# Antibody variants against a glyoxalase-like domain protein

The target is a glyoxalase-like domain protein from Actinomycetes.

Target sequence (residues cited without a prefix): MALKLTMIYQPVADLDRAVTFYRDTLGWDEAWRMGDTTAAFKIPDSEIEVMLDIPTDDPHGQSGFYEVADVDAYFAEKKDSVDFVVQPMDLPPIRYAAFKDPDGNVFRIYHSTDEAPEG

Starting antibody Fv (heavy chain H: and light chain L:, each numbered sequentially): VH: QVQLVQSGAEVKKPGSSVKVSCKASGGTDVAVIYSWVRQAPGQGLEYLGEVDTVTDKTNYNKKFKGRVTITADKSTSTAYMELSSLRSEDTAVYYCARTDYIIKAFSDPFDYWGQGTMVTVSS VL: DVVMTQSPLSLPVTLGQPASISCRSSQSLVAGFGFSVLNWFQQRPGQSPRRLIYKVSYRSSGVPDRFSGSGSGTDFTLKISRVEAEDVGVYYCMQNLQLPYTFGQGTKLEIK

All structures and effects on binding described here are computed estimates, and none has been tested by experiment.

## Trial 1

Problem: How does the starting design respond to L:G32W in CDR-L1 together with L:L99R in CDR-L3?

Solution: The pair is computed to be unfavorable, so the start remains the running best. Tryptophan packs against M7 and W32, which glycine only grazes. Arginine keeps leucine's contact with G35 and replaces its packing on D36 with a salt bridge. Elsewhere, H:T55 loses I54. The new contacts look attractive and do not explain the setback.

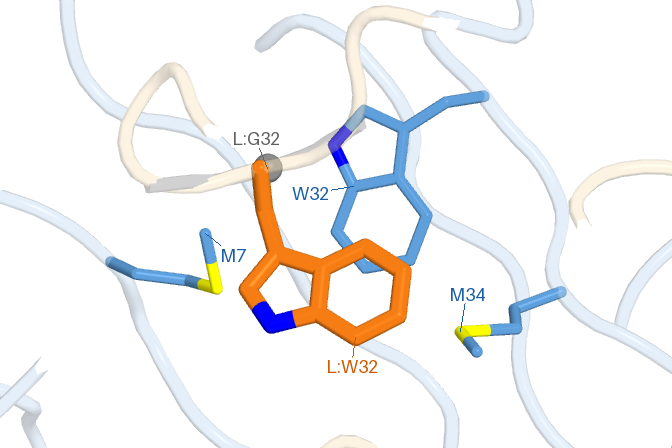
L:G32W is shown with the old side chain in gray, the new one in orange, and target residues M7, W32 and M34 in blue. The close-ups each come from a single predicted structure, whose polar contacts are dashed; only those that persist from model to model count as bonds in the text.

## Trial 2

Problem: What follows from two neighboring changes in CDR-H3, H:K104H and H:A105I?

Solution: Together they are predicted to improve binding, and both enter the running best. Lysine rests only on T37, whereas histidine also reaches D53 and I54 and hydrogen-bonds to the P55 backbone. Isoleucine lies against W32 and M34, plausibly covering a hydrophobic surface that alanine is too short to fill. H:V30 gains D57 and L:F33 gains M51, while H:T55 loses I54. This trial cannot divide the credit between the changes.

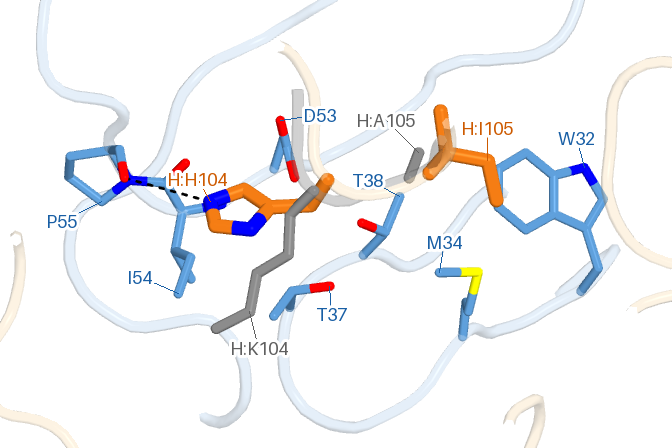
H:K104H and H:A105I appear with target residues W32, M34, T37, D53, I54 and P55.

## Trial 3

Problem: What happens when H:I102P in CDR-H3 is combined with L:S57G in CDR-L2?

Solution: The variant is far inferior by the score and is set aside. Proline contacts L91 in place of isoleucine's partner M89, while serine and glycine alike only skim A116. Three other contacts disappear: H:I103 with Y96, H:H104 with D53, and L:F33 with M51. Proline's constrained backbone may distort CDR-H3, although a cost from glycine cannot be excluded.

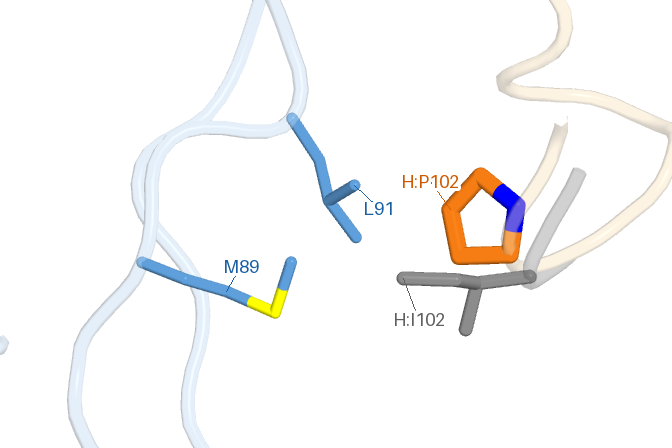
H:I102P is drawn beside target residues M89 and L91.

## Trial 4

Problem: How does the running best fare with H:N59V in CDR-H2 and H:S107Y in CDR-H3?

Solution: These changes are predicted to impair binding, and neither is kept. Asparagine sits against D36, but valine hardly reaches it and offers no polar group to a carboxylate. Tyrosine, despite its size, engages M34 no more than serine does. The H:V30–D57, H:H104–D53 and L:F33–M51 contacts also lapse, so packing is lost with no evident return.

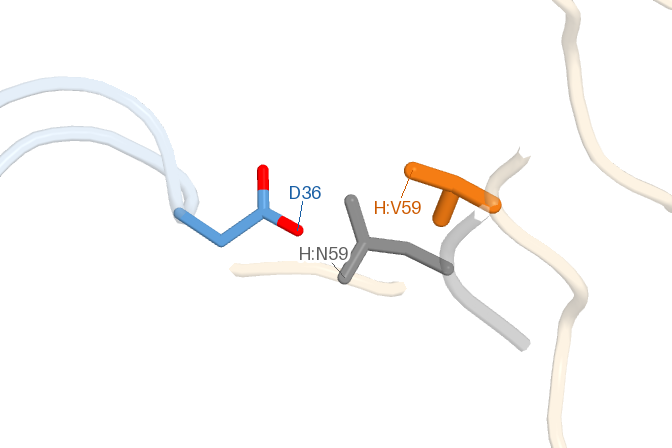
H:N59V is shown with target residue D36.

## Trial 5

Problem: What does L:G32E in CDR-L1 do on its own?

Solution: It is computed to be strongly unfavorable, and glycine stays. Glycine lies at the very edge of contact with W32. The glutamate cannot be placed reliably, so no specific contact accounts for the result. One inference, consistent with trial 1, is that this loop needs glycine's small size or backbone freedom.

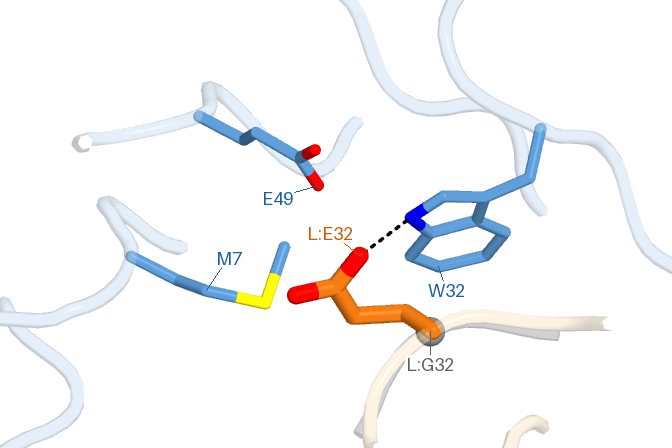
L:G32E appears with target residues M7, W32 and E49.

## Trial 6

Problem: Where do L:Y58R in CDR-L2 and L:L97W in CDR-L3 leave the design?

Solution: By the score it is far inferior, and the running best stands. Tyrosine spreads across P92, P93, E115, A116 and P117. Arginine still hydrogen-bonds to T113, but packs only against P92 and lacks tyrosine's bond to the E115 backbone. Tryptophan preserves the backbone bond with G35 and adds a bond to the R33 backbone, yet gives up leucine's contact with M34. H:I102 gains L91, while H:V30 loses D57 and H:H104 loses D53. The lost packing probably outweighs the additions.

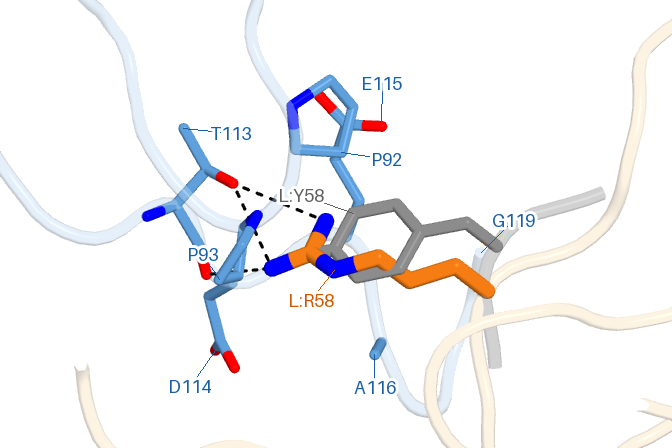
L:Y58R is shown among target residues including P92, P93, T113, E115 and A116.

## Trial 7

Problem: What is the effect of H:K57R in CDR-H2 paired with L:A31V in CDR-L1?

Solution: The pair is computed to be favorable, and both changes are carried forward. Arginine retains lysine's salt bridge and packing with D36, though not its hydrogen bond to that residue's backbone. Valine settles against W32 and M34, where alanine merely brushes W32. Better hydrophobic coverage may help, but neither change is tested alone. The gain comes even though L:L97 loses M34 and H:E50 now lies near the similarly charged D36.

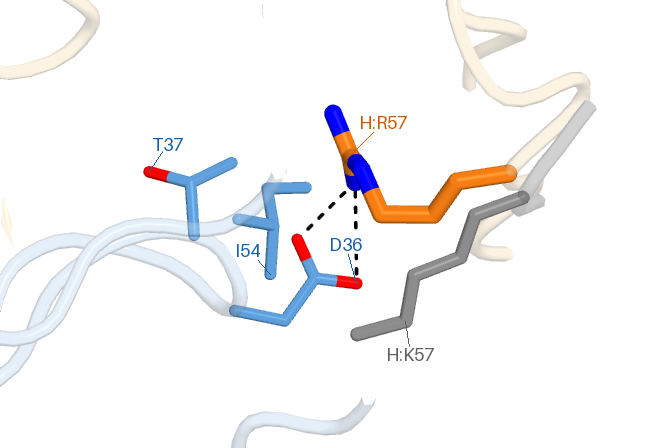
H:K57R is drawn with target residues D36, T37 and I54.

## Trial 8

Problem: What if that CDR-L1 valine becomes aromatic, through L:V31F?

Solution: Phenylalanine is predicted to impair binding, so valine remains. Both side chains contact W32 and M34. Elsewhere the picture is mixed: H:I103 gains L91, H:I105 gains T38, L:L97 regains M34 and H:E50 is no longer close to D36, but H:V30 loses D57 and H:T55 loses P55. The contacts give no clear explanation, although the larger ring may shift how the antibody sits.

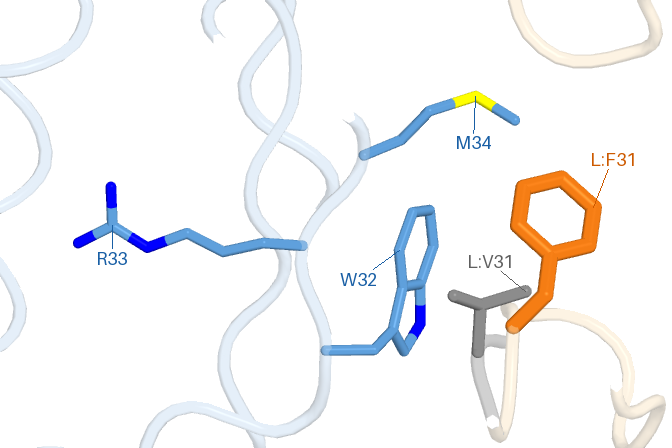
L:V31F appears beside target residues W32, R33 and M34.

## Trial 9

Problem: How does the single change H:H104L in CDR-H3 compare with the running best?

Solution: It is inferior by the score, and histidine is retained. Histidine contacts T37, D53, I54 and T56 and hydrogen-bonds to the P55 backbone, whereas leucine keeps only T37. Other contacts shift in both directions, with H:R57 gaining T37, for example, and H:T55 losing P55. This largely polar site seems to suit a flat ring that can form hydrogen bonds.

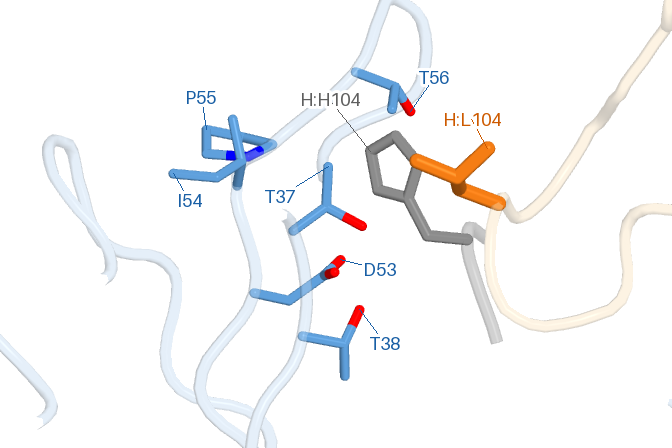
H:H104L is shown with target residues T37, D53, I54, P55 and T56.

## Trial 10

Problem: What comes of H:I105A in CDR-H3 alongside L:S57R in CDR-L2?

Solution: The combination is computed to be unfavorable and is dropped. Isoleucine spans W32, M34 and M51, but alanine reaches only M51. L:F33 also loses M51 and F65. Arginine forms a salt bridge with D114, where serine offers just a glancing contact with E115. That charge pair apparently fails to make up for the lost hydrophobic packing, a reading that agrees with trial 2.

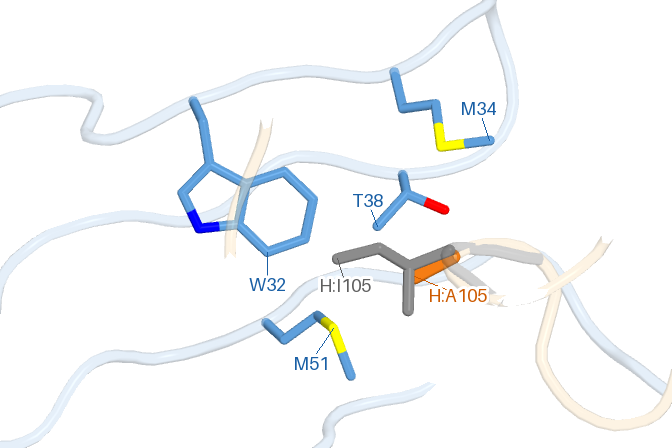
H:I105A is drawn with target residues W32, M34, T38 and M51.

## Trial 11

Problem: What does exchanging an amide for a carboxylate, with L:N96D in CDR-L3, do to the design?

Solution: The change is predicted to improve binding and joins the running best. Asparagine and aspartate both make only marginal contact with M34, so the contacts do not explain the benefit. An effect on local electrostatics or loop shape is possible, but remains conjecture.

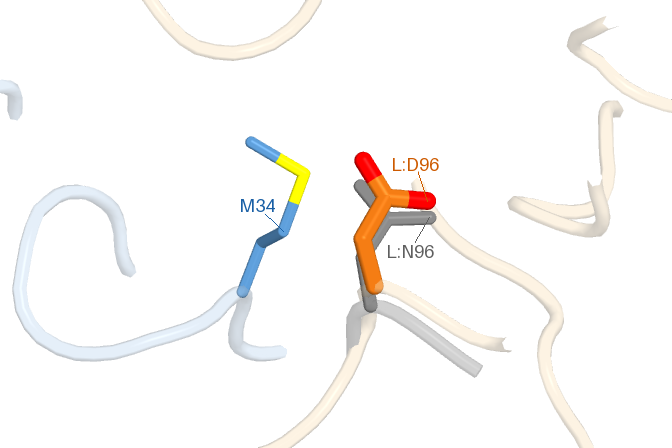
L:N96D appears with target residue M34.

## Trial 12

Problem: How do the adjacent CDR-H3 changes H:I103L and H:H104P fare?

Solution: They are computed to be highly unfavorable, leaving the running best as it is. Leucine keeps isoleucine's partners, F65 and Y96. Proline touches D53 and T56, but lacks the packing on T37 and I54 and the hydrogen bond to D53 that histidine now makes. Among other shifts, H:I102 gains L91, while L:Y58 loses E115 and its bond to T113. Proline is the likelier culprit, given trial 9, though its effect is not isolated.

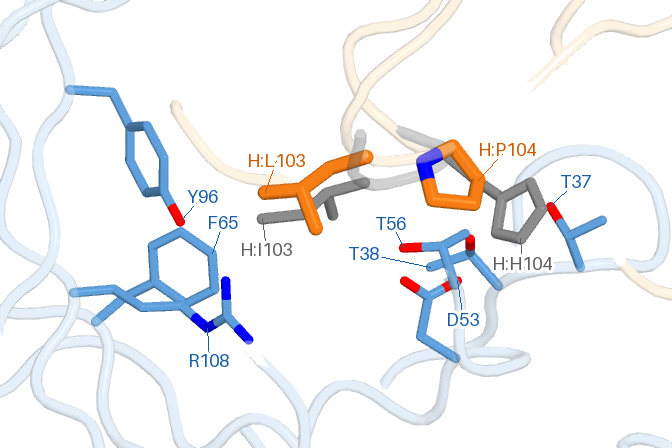
H:H104P and H:I103L are shown with target residues including T37, D53, T56, F65 and Y96.

## Trial 13

Problem: What results from H:I103M in CDR-H3 with L:Y58F in CDR-L2?

Solution: The variant is about level by the score and is not adopted. Methionine keeps F65 and Y96 and extends to Y9, while H:I102 gains a backbone hydrogen bond to T56. Phenylalanine preserves the packing on P92 and P93, but loses E115 and, lacking a hydroxyl, the bond to T113. Gains and losses may cancel, or each change may matter little.

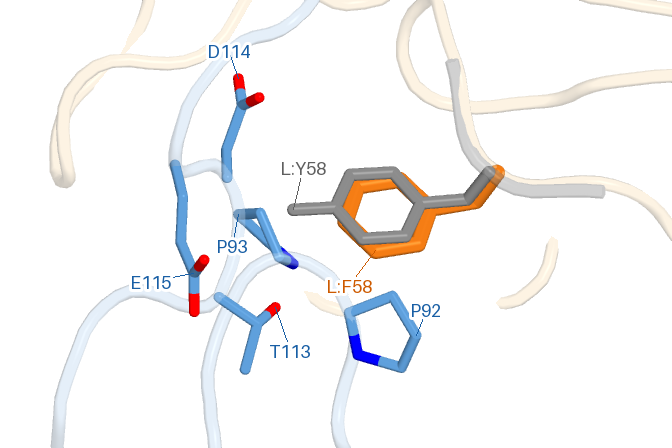
L:Y58F is drawn beside target residues P92, P93, T113, D114 and E115.

## Trial 14

Problem: What happens with L:G32K in CDR-L1 and L:K55F in CDR-L2?

Solution: The pair is predicted to impair binding severely, and neither change is kept. The new lysine contacts M7, W32 and E49, where glycine scarcely meets W32. Phenylalanine takes over the existing contacts with P92 and P93. H:N59 gains packing on D36 and H:H104 bonds to the I54 backbone, but the L:V31–M34, H:H104–D53 and H:T55–P55 packing is lost. A side chain replacing L:G32 may again disturb the fit, although L:K55F could share the blame.

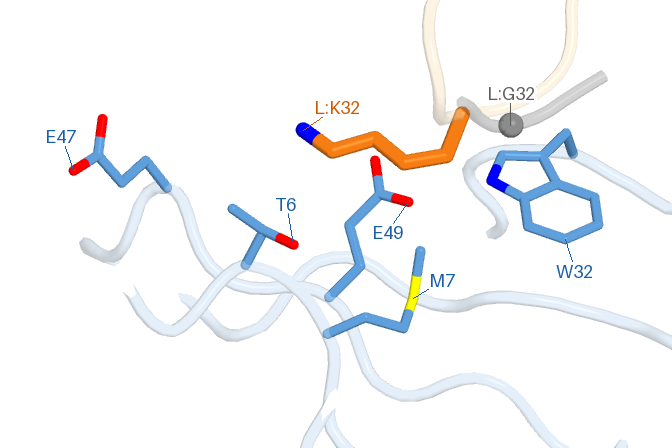
L:G32K appears with target residues including M7, W32 and E49.

## The overall best design

The best design carries H:K57R, H:K104H, H:A105I, L:A31V and L:N96D, and is far superior to the start by the score. Its interface is predicted with confidence.

Final sequence: VH: QVQLVQSGAEVKKPGSSVKVSCKASGGTDVAVIYSWVRQAPGQGLEYLGEVDTVTDRTNYNKKFKGRVTITADKSTSTAYMELSSLRSEDTAVYYCARTDYIIHIFSDPFDYWGQGTMVTVSS VL: DVVMTQSPLSLPVTLGQPASISCRSSQSLVVGFGFSVLNWFQQRPGQSPRRLIYKVSYRSSGVPDRFSGSGSGTDFTLKISRVEAEDVGVYYCMQDLQLPYTFGQGTKLEIK

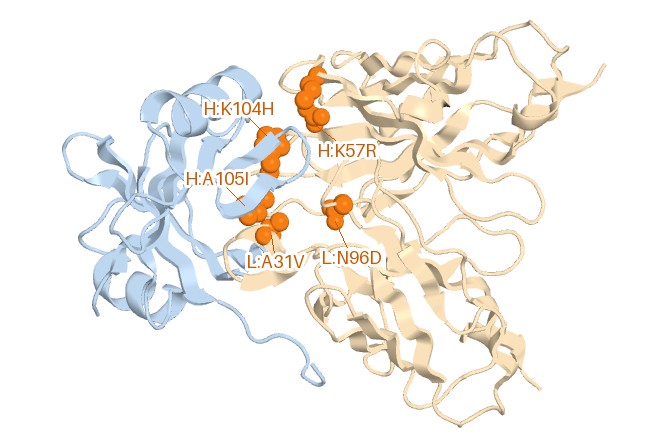
The whole final complex is shown with the target in pale blue, the binder in pale orange, and side chains that differ from the start as orange spheres.

## What this target wants from a binder

The predictions favor branched hydrophobic side chains over W32 and M34, supplied by H:I105 and L:V31, with valine preferred to phenylalanine at the latter. H:I102, H:I103, H:F106 and L:F33 cover further nonpolar surface, including M89, F65, Y96 and M7. An aromatic ring like that of L:Y58 appears to suit P92 and P93.

At the polar sites, the predictions favor H:H104 beside T37 and D53. In the best model, H:R57 and H:N59 give D36 a salt bridge and a hydrogen bond, and L:L97 bonds backbone to backbone with G35. L:D96 is also favored, for reasons the contacts leave open.

The predictions argue against replacing L:G32 with a large or charged residue and against proline in place of H:I102 or H:H104, although much of that evidence comes from paired changes. An added salt bridge or a larger side chain is no assurance of better predicted binding when existing packing is lost.